The target is an ESAT-6-like protein from an unclassified Sarcina. Its site is a long, mostly helical surface that mixes hydrophobic and polar side chains and includes a tryptophan in a loop.

Target sequence: MSDIAVNIASLSQSCENNRKNTIKLAEQRELLEKVADDLSRKWEGIASNSYFGRFNVKQDTLATVINGMQDVVNYEHKAVQIYRDANRIVNGLIDEMF

The starting design is a two-helix minibinder of 88 residues: DKEELAELLEEAKELVEEVEEIFEEVLEEIKEEIEELEEENEEEGDDEEVKEAIEEMKKIVARMGKIQKKANDNLKKALEELEELLEQ

Predicted structure:
């Protein structure tokens, strides 16, 4: 029982750390997009239009992948909550026995 | 409920693997494109403001790589621990 409670607390902390990391990753991708967008306005050369068009497509792919990472964080959070609720019920039954 | 939790964990495991693979591929392609941009700037007069933007982009990409690796490793570890609890 105490081992399960310790594992749940550790998993909850890991879930929060993962949420923070995915937010930081999204912020860095947005920063990269802003820097590239500013550069595309300053770099009016002929080749730049093709480069920044391809770059934007890859940026959209990263945004989609980062959303996928957020979905995994949400799945992890749901699993931790299910375990936490189950542990509370088991502890209540044990208290009634003693 | 155990069946719901098992389905959730399986979906999460599959998504983590797919996300990791695609992210690494696309980020490497972005690194290569930044290097191409750097070479073109050197050929077209080596503008200092463009150089600074390119260096900033390289730093951002490096941070993204570090954050993604840490996040994926932690997600895999957490999912393995959850799977072990389910099997008890």
């Amino acid at each position: 029982m105490s081992d399960i409670a310790v594992n749940i607390a550790s998993l909850s902390q890991s879930c929060e750390n993962n949420r923070k990391n995915t937010i930081k990753l999204a912020e860095q991708r947005e920063l990269l997009e802003k820097v590239a967008d500013d550069l595309s306005r300053k770099w009016e050369g002929i080749a730049s239009n093709s480069y920044f068009g391809r770059f934007n497509v890859k940026q959209d792919t990263l945004a989609t992948v980062i959303n996928g990472m957020q979905d995994v964080v949400n799945y992890e959070h749901k699993a931790v909550q299910i375990y936490r609720d189950a542990n509370r019920i088991v502890n209540g039954l044990i208290d009634e026995m003693f | 409920d155990k069946e719901e939790l098992a389905e959730l964990l399986e979906e999460a495991k599959e998504l983590v693997e797919e996300v990791e693979e695609i992210f690494e591929e696309v980020l490497e392609e972005i690194k290569e494109e930044i290097e191409e941009l750097e070479e073109e700037n050197e050929e077209e007069g080596d503008d200092e403001e463009v150089k600074e933007a390119i260096e900033e982009m390289k730093k951002i990409v490096a941070r993204m790589g570090k954050i993604q690796k840490k996040a994926n490793d932690n997600l895999k570890k957490a999912l393995e621990e959850l799977e072990e609890l389910l099997e008890q």

All structures and binding effects here come from computed models of the complex, not from measurement. Each mutant is made from, and compared with, the best binder so far, called the baseline.

## Mutant 1

With Glu40 to Ser, predicted binding holds steady. Serine rests against target Trp43 as glutamate does, so the longer, charged side chain seems unnecessary. The starting design remains the baseline.

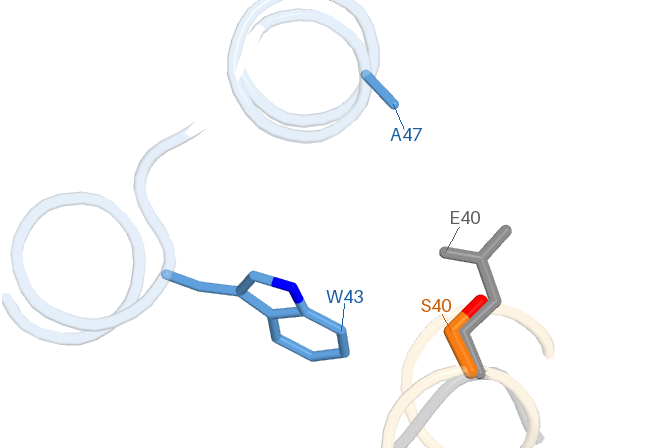
Glu40 to Ser, with the old side chain in gray, the new one in orange, and target Trp43 and Ala47 in blue. Only one of the repeated predictions is pictured each time, with dashes for its possible hydrogen bonds; some don't hold up in repeat predictions, and the text doesn't count them.

## Mutant 2

Leu8 to Glu produces far tighter predicted binding. Leucine lies against target Tyr75, Lys78 and Ala79. Glutamate keeps the tyrosine contact and forms a salt bridge to the lysine, which also pairs with binder Glu4. Matching this positive charge probably outweighs the packing that is lost. This mutant becomes the baseline.

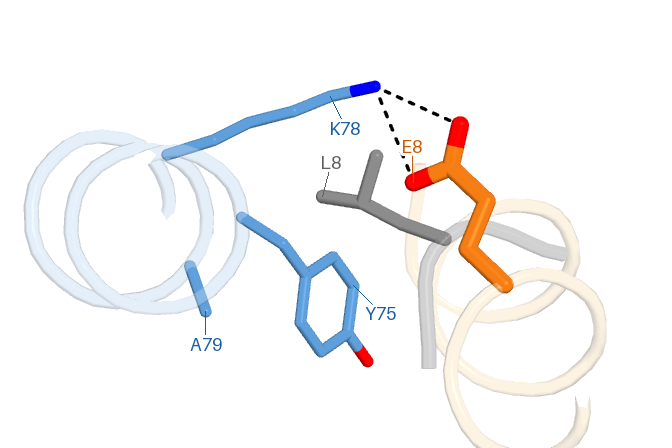
Leu8 to Glu beside target Tyr75, Lys78 and Ala79.

## Mutant 3

Under Asn41 to Val, modelled binding is essentially unaffected. Both side chains touch target Trp43, which gains a hydrogen bond from binder Glu44 but loses contact with binder Val50. The mutation is not kept.

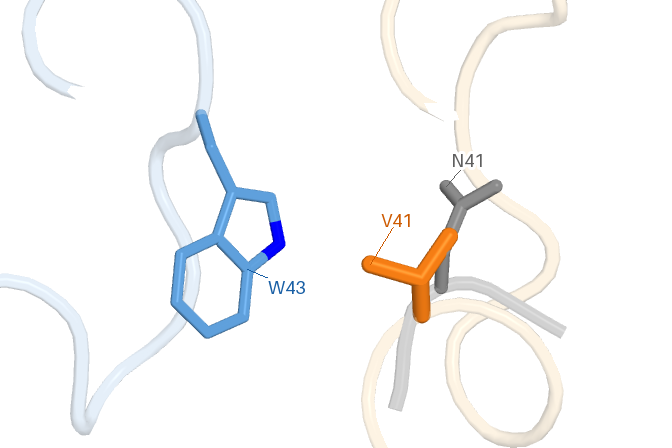
Asn41 to Val beside target Trp43.

## Mutant 4

Leu9 to Met preserves predicted binding. One hydrophobic side chain replaces another against target Tyr75. Binder Glu4 loses its salt bridge to target Lys78, suggesting that this second bridge is dispensable. The baseline stands.

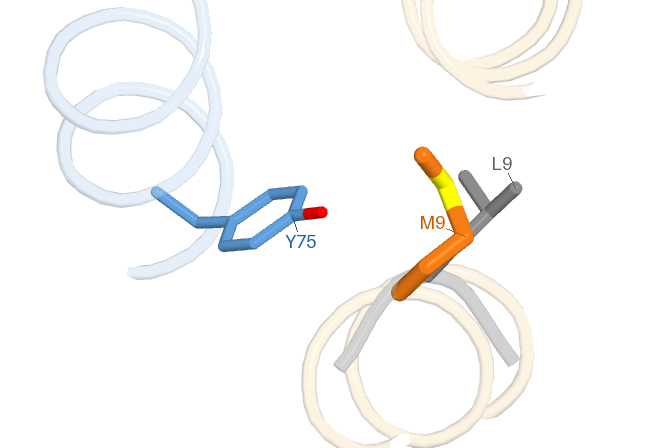
Leu9 to Met beside target Tyr75.

## Mutant 5

For Glu8 to Ile, Glu40 to Asp and Met57 to Ala together, predicted affinity is compromised. Ile8 still touches target Tyr75 and Lys78 but cannot form a salt bridge, while Asp40 stays against target Trp43. Met57 covers target Leu32, Val35 and Ala36, whereas alanine scarcely reaches the first two. The lost charge pair and the lost hydrophobic bulk are both plausible causes, and cannot be separated here. None of the mutations is kept.

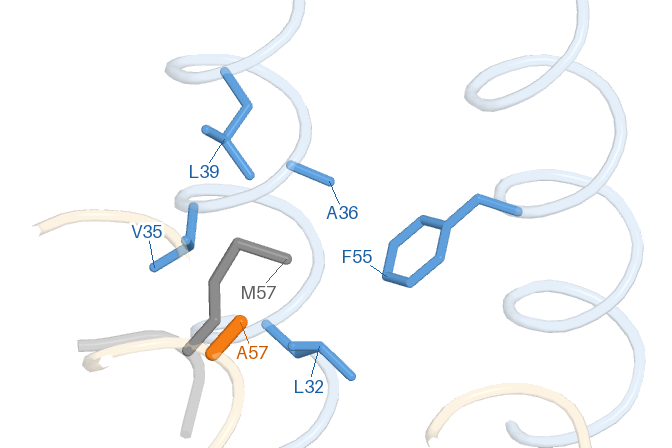
Met57 to Ala near target Leu32, Val35 and Ala36.

## Mutant 6

Compared with the baseline, the binder carrying Leu37 to Val, Val50 to Thr and Ala71 to Asn shows no real change in computed affinity. Val37 retains contact with target Trp43 and Tyr51, while Thr50 keeps target Leu39 but loses Trp43. Asn71 reaches further than alanine, meeting target Asn21 and hydrogen bonding to Thr22. Small gains and losses may cancel, and the baseline stays.

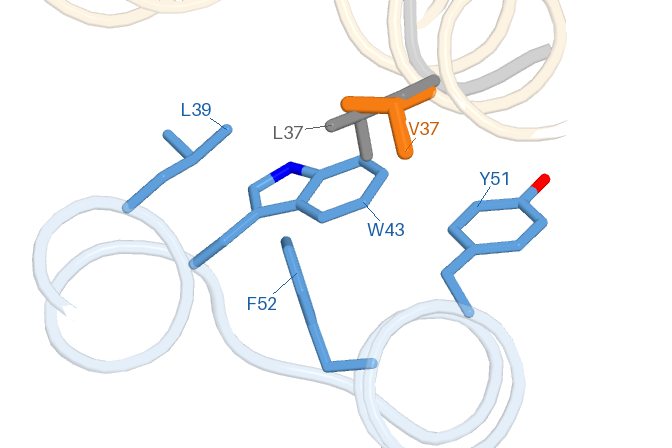
Leu37 to Val among target Leu39, Trp43, Tyr51 and Phe52.

## Mutant 7

With Ala53 to Trp, binding stays level in the model. Alanine touches only Leu39 on the target, while tryptophan also spans Val35, Asp38 and Lys42. Covering more surface need not help, perhaps because part of this patch is charged. Alanine is retained.

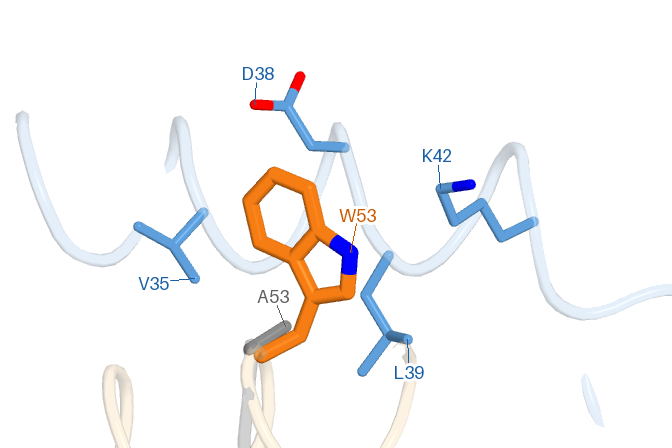
Ala53 to Trp beside target Val35, Asp38, Leu39 and Lys42.

## Mutant 8

Glu29 to Tyr produces looser predicted binding. Both residues lie against target Lys58, so the contacts do not explain the decline. Removing a negative charge near the lysine may contribute. Glutamate is retained.

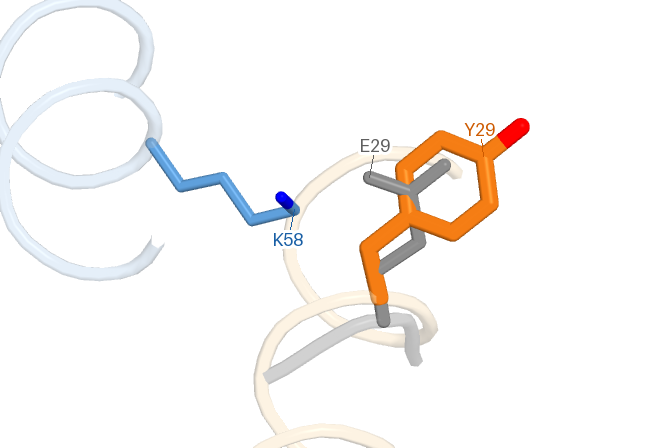
Glu29 to Tyr beside target Lys58.

## Mutant 9

Under Leu5 to Tyr, Glu33 to Arg and Asn74 to Ser, modelled binding is far worse. Tyr5 keeps target Ile82 but gives up Tyr75, including a backbone hydrogen bond, and Ala79. Arg33 loses the salt bridge to target Lys58 and brings a positive charge close to target Arg54. Ser74 gains a hydrogen bond to target Asn18. Repulsion and lost packing are likely contributors, though neither is isolated. The baseline stands.

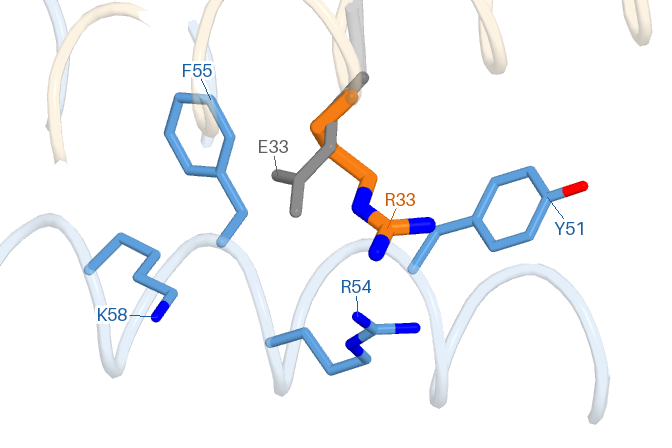
Glu33 to Arg among target Tyr51, Arg54, Phe55 and Lys58.

## Mutant 10

Glu33 to Asp preserves predicted binding. The shorter acid keeps both the salt bridge to target Lys58 and the backbone hydrogen bond to target Tyr51, suggesting that charge matters more than length here. The baseline keeps glutamate.

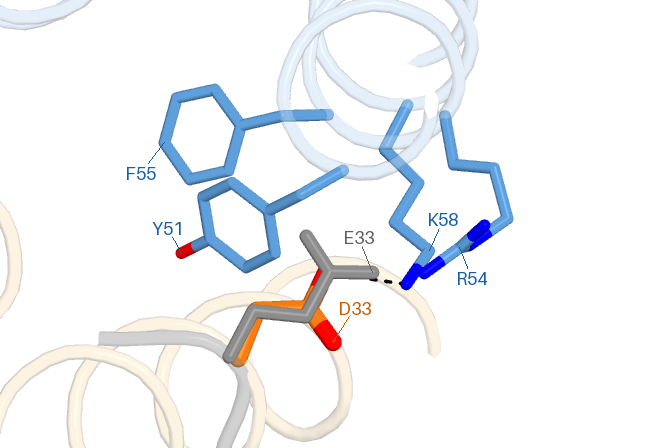
Glu33 to Asp among target Tyr51, Arg54, Phe55 and Lys58.

## Mutant 11

For Ala12 to Gln, Val50 to Lys and Glu81 to Gln together, predicted affinity is improved. Gln12 remains against target Tyr75. Lys50, longer than valine, adds target Lys42 to its contacts with Leu39 and Trp43. Gln81 keeps the hydrogen bonds to target Ser10 and Ser14 and also meets Leu11, where a neutral amide may fit better than an acid. No single mutation can be credited, and all three enter the baseline.

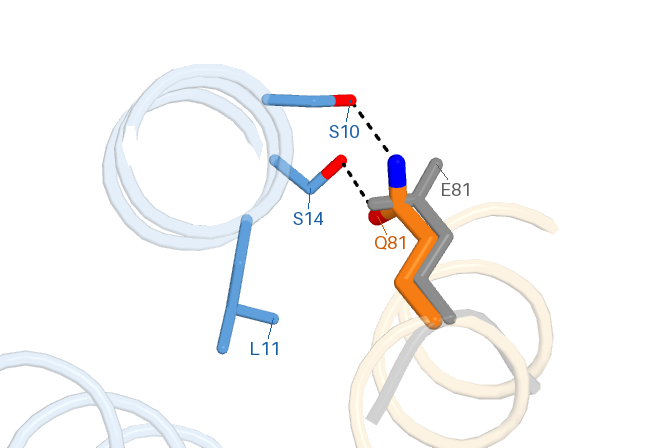
Glu81 to Gln beside target Ser10, Leu11 and Ser14.

## Mutant 12

Against the new baseline, Ala78 to Gly shows little change in computed affinity. Alanine's methyl group touches target Glu76, which glycine hardly reaches, so this contact seems to contribute little. The mutation is not kept.

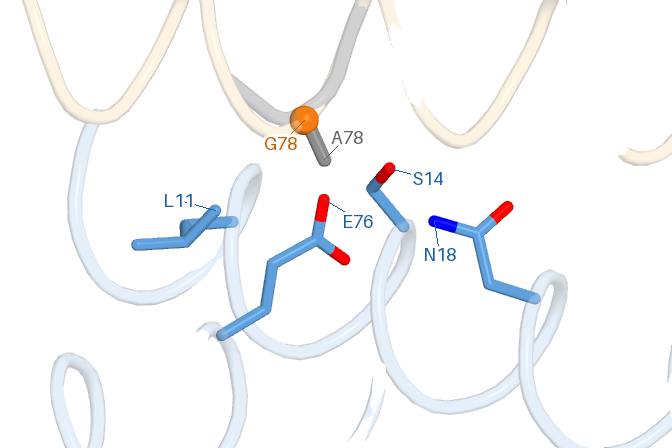
Ala78 to Gly near target Leu11, Ser14, Asn18 and Glu76.

## Mutant 13

With Ile60 to Val, predicted binding holds steady. Valine is one carbon smaller but still reaches target Gln28, Leu31 and Leu32, which apparently suffices. Isoleucine stays.

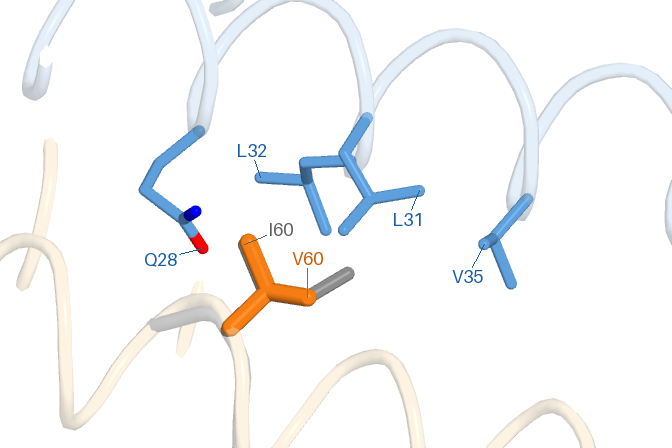
Ile60 to Val beside target Gln28, Leu31 and Leu32.

## Mutant 14

Glu48 to Lys produces equivalent modelled binding. Neither residue makes lasting contact with the target, which probably explains why the charge reversal is tolerated. The baseline is unchanged.

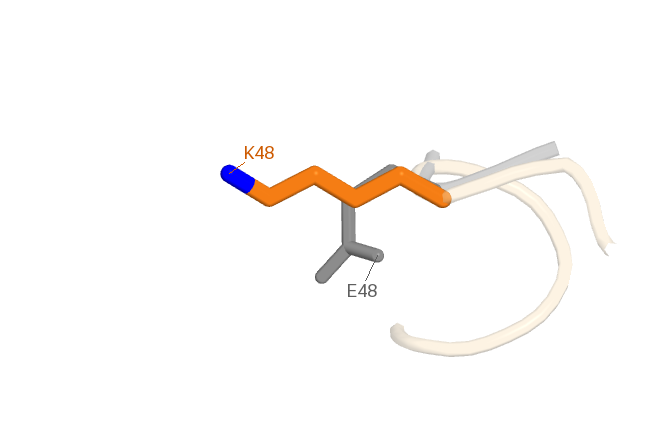
Glu48 to Lys, with no target residue near enough to be shown.

## Mutant 15

Under Val19 to Asn, Lys50 to Ala and Glu52 to Lys, predicted binding is about the same. Asn19 keeps target Val65 but loses Gly68 and Met69. Ala50 only grazes target Leu39, and binder position 52 has no stable contact either way. The contacts do not explain this tolerance, but it hints that Lys50 is not essential. The baseline stands.

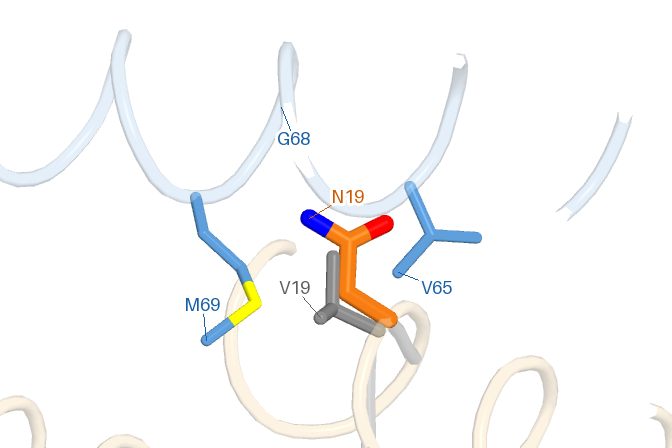
Val19 to Asn beside target Val65, Gly68 and Met69.

## Mutant 16

Asn72 to Leu preserves computed binding. Leucine settles against target Met69, which asparagine only brushes. Other contacts come and go, with binder Met64 trading target Leu25 for Leu62, so the changes may offset one another. Asparagine is retained.

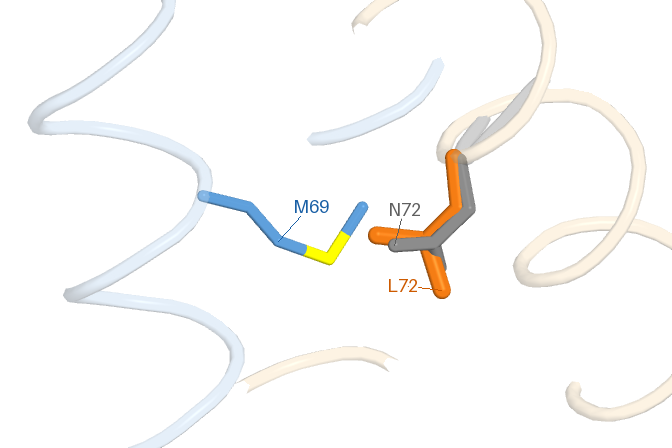
Asn72 to Leu beside target Met69.

## Mutant 17

For Asn74 to Tyr, predicted affinity is severely compromised. Asparagine makes a backbone hydrogen bond with target Asn18, while tyrosine instead lies against target Lys24, Leu25 and Gln28. The whole binder shifts, parting its Val19 from target Val65 and its Phe23 from target Leu25. The ring is probably too bulky for the original arrangement, and the mutation is discarded.

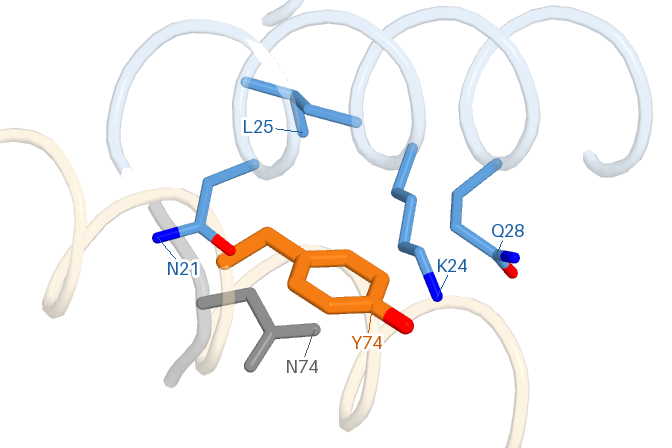
Asn74 to Tyr near target Asn21, Lys24, Leu25 and Gln28, with the old binder superimposed on the new pose.

## Mutant 18

Relative to the baseline, Ile30 to Val shows no appreciable change in modelled affinity. Valine keeps target Phe55 and Lys58 but falls short of Leu62, a loss the interface seems to absorb. Isoleucine stays.

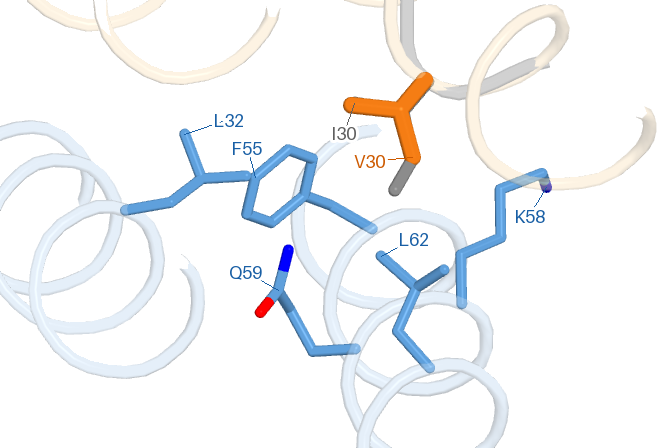
Ile30 to Val near target Phe55, Lys58 and Leu62.

## Mutant 19

With Leu5 to Phe, Val16 to Lys and Phe23 to Ile, predicted binding drops. Phe5 touches target Ala79 and Tyr83 but leaves Tyr75, Lys78 and Ile82. Lys16 largely loses valine's contact with target Val72, and Ile23 keeps target Leu62 and Val65 without reaching Leu25 or Ile66. Both salt bridges to target Lys78 also disappear. Any of these losses could contribute, and the baseline stands.

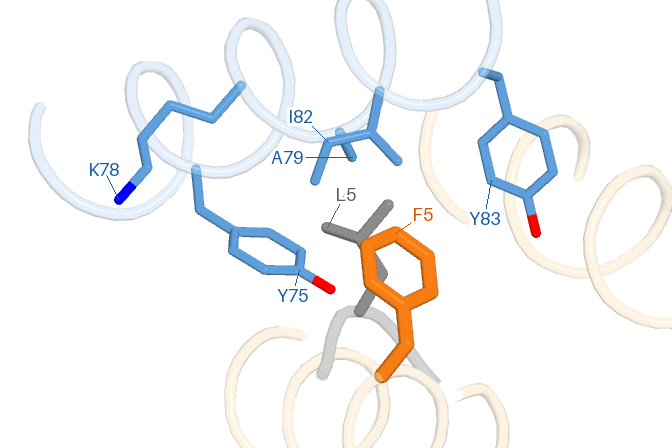
Leu5 to Phe among target Tyr75, Lys78, Ala79, Ile82 and Tyr83.

## What the target favors

The best design is mutant 11, which carries Leu8 to Glu, Ala12 to Gln, Val50 to Lys and Glu81 to Gln. It is predicted to bind far better than the starting design, and its interface is modelled with confidence.

Final sequence: DKEELAEELEEQKELVEEVEEIFEEVLEEIKEEIEELEEENEEEGDDEEKKEAIEEMKKIVARMGKIQKKANDNLKKALEQLEELLEQ

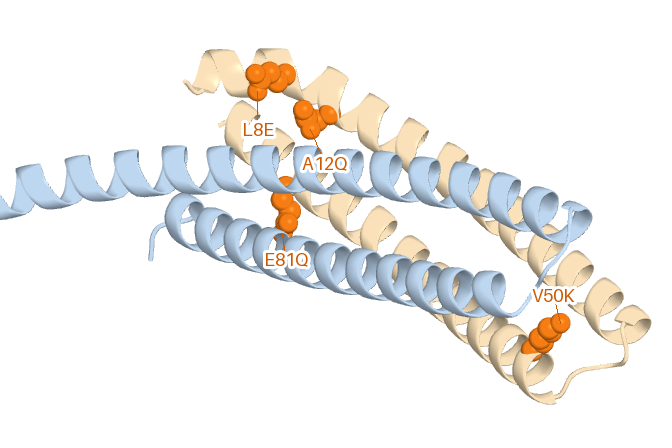
The final complex, with the target in pale blue, the binder in pale orange and the side chains that differ from the start as orange spheres.

The predictions favor a long hydrophobic face with acids placed opposite the target's lysines. The clearest case is binder Glu8 against target Lys78. Near target Lys58, they favor Glu over Tyr at binder position 29 and accept either acid at 33.

Binder Leu5, Val16, Phe23 and Met57 supply hydrophobic packing and appear worth keeping, although that evidence comes only from combined mutations. Either Ile or Val serves at positions 30 and 60. Gln12, Lys50 and Gln81 are favored as a set, with Gln81 hydrogen bonding to two target serines.

The models argue against a bulky ring at binder position 74 and, less directly, against aromatics at 5, a positive charge at 33 and a very small side chain at 57. Extra hydrophobic bulk at 53 or 72 brings no predicted gain, so a side chain's fit to the local charge and space appears to matter more than how much of the target it touches.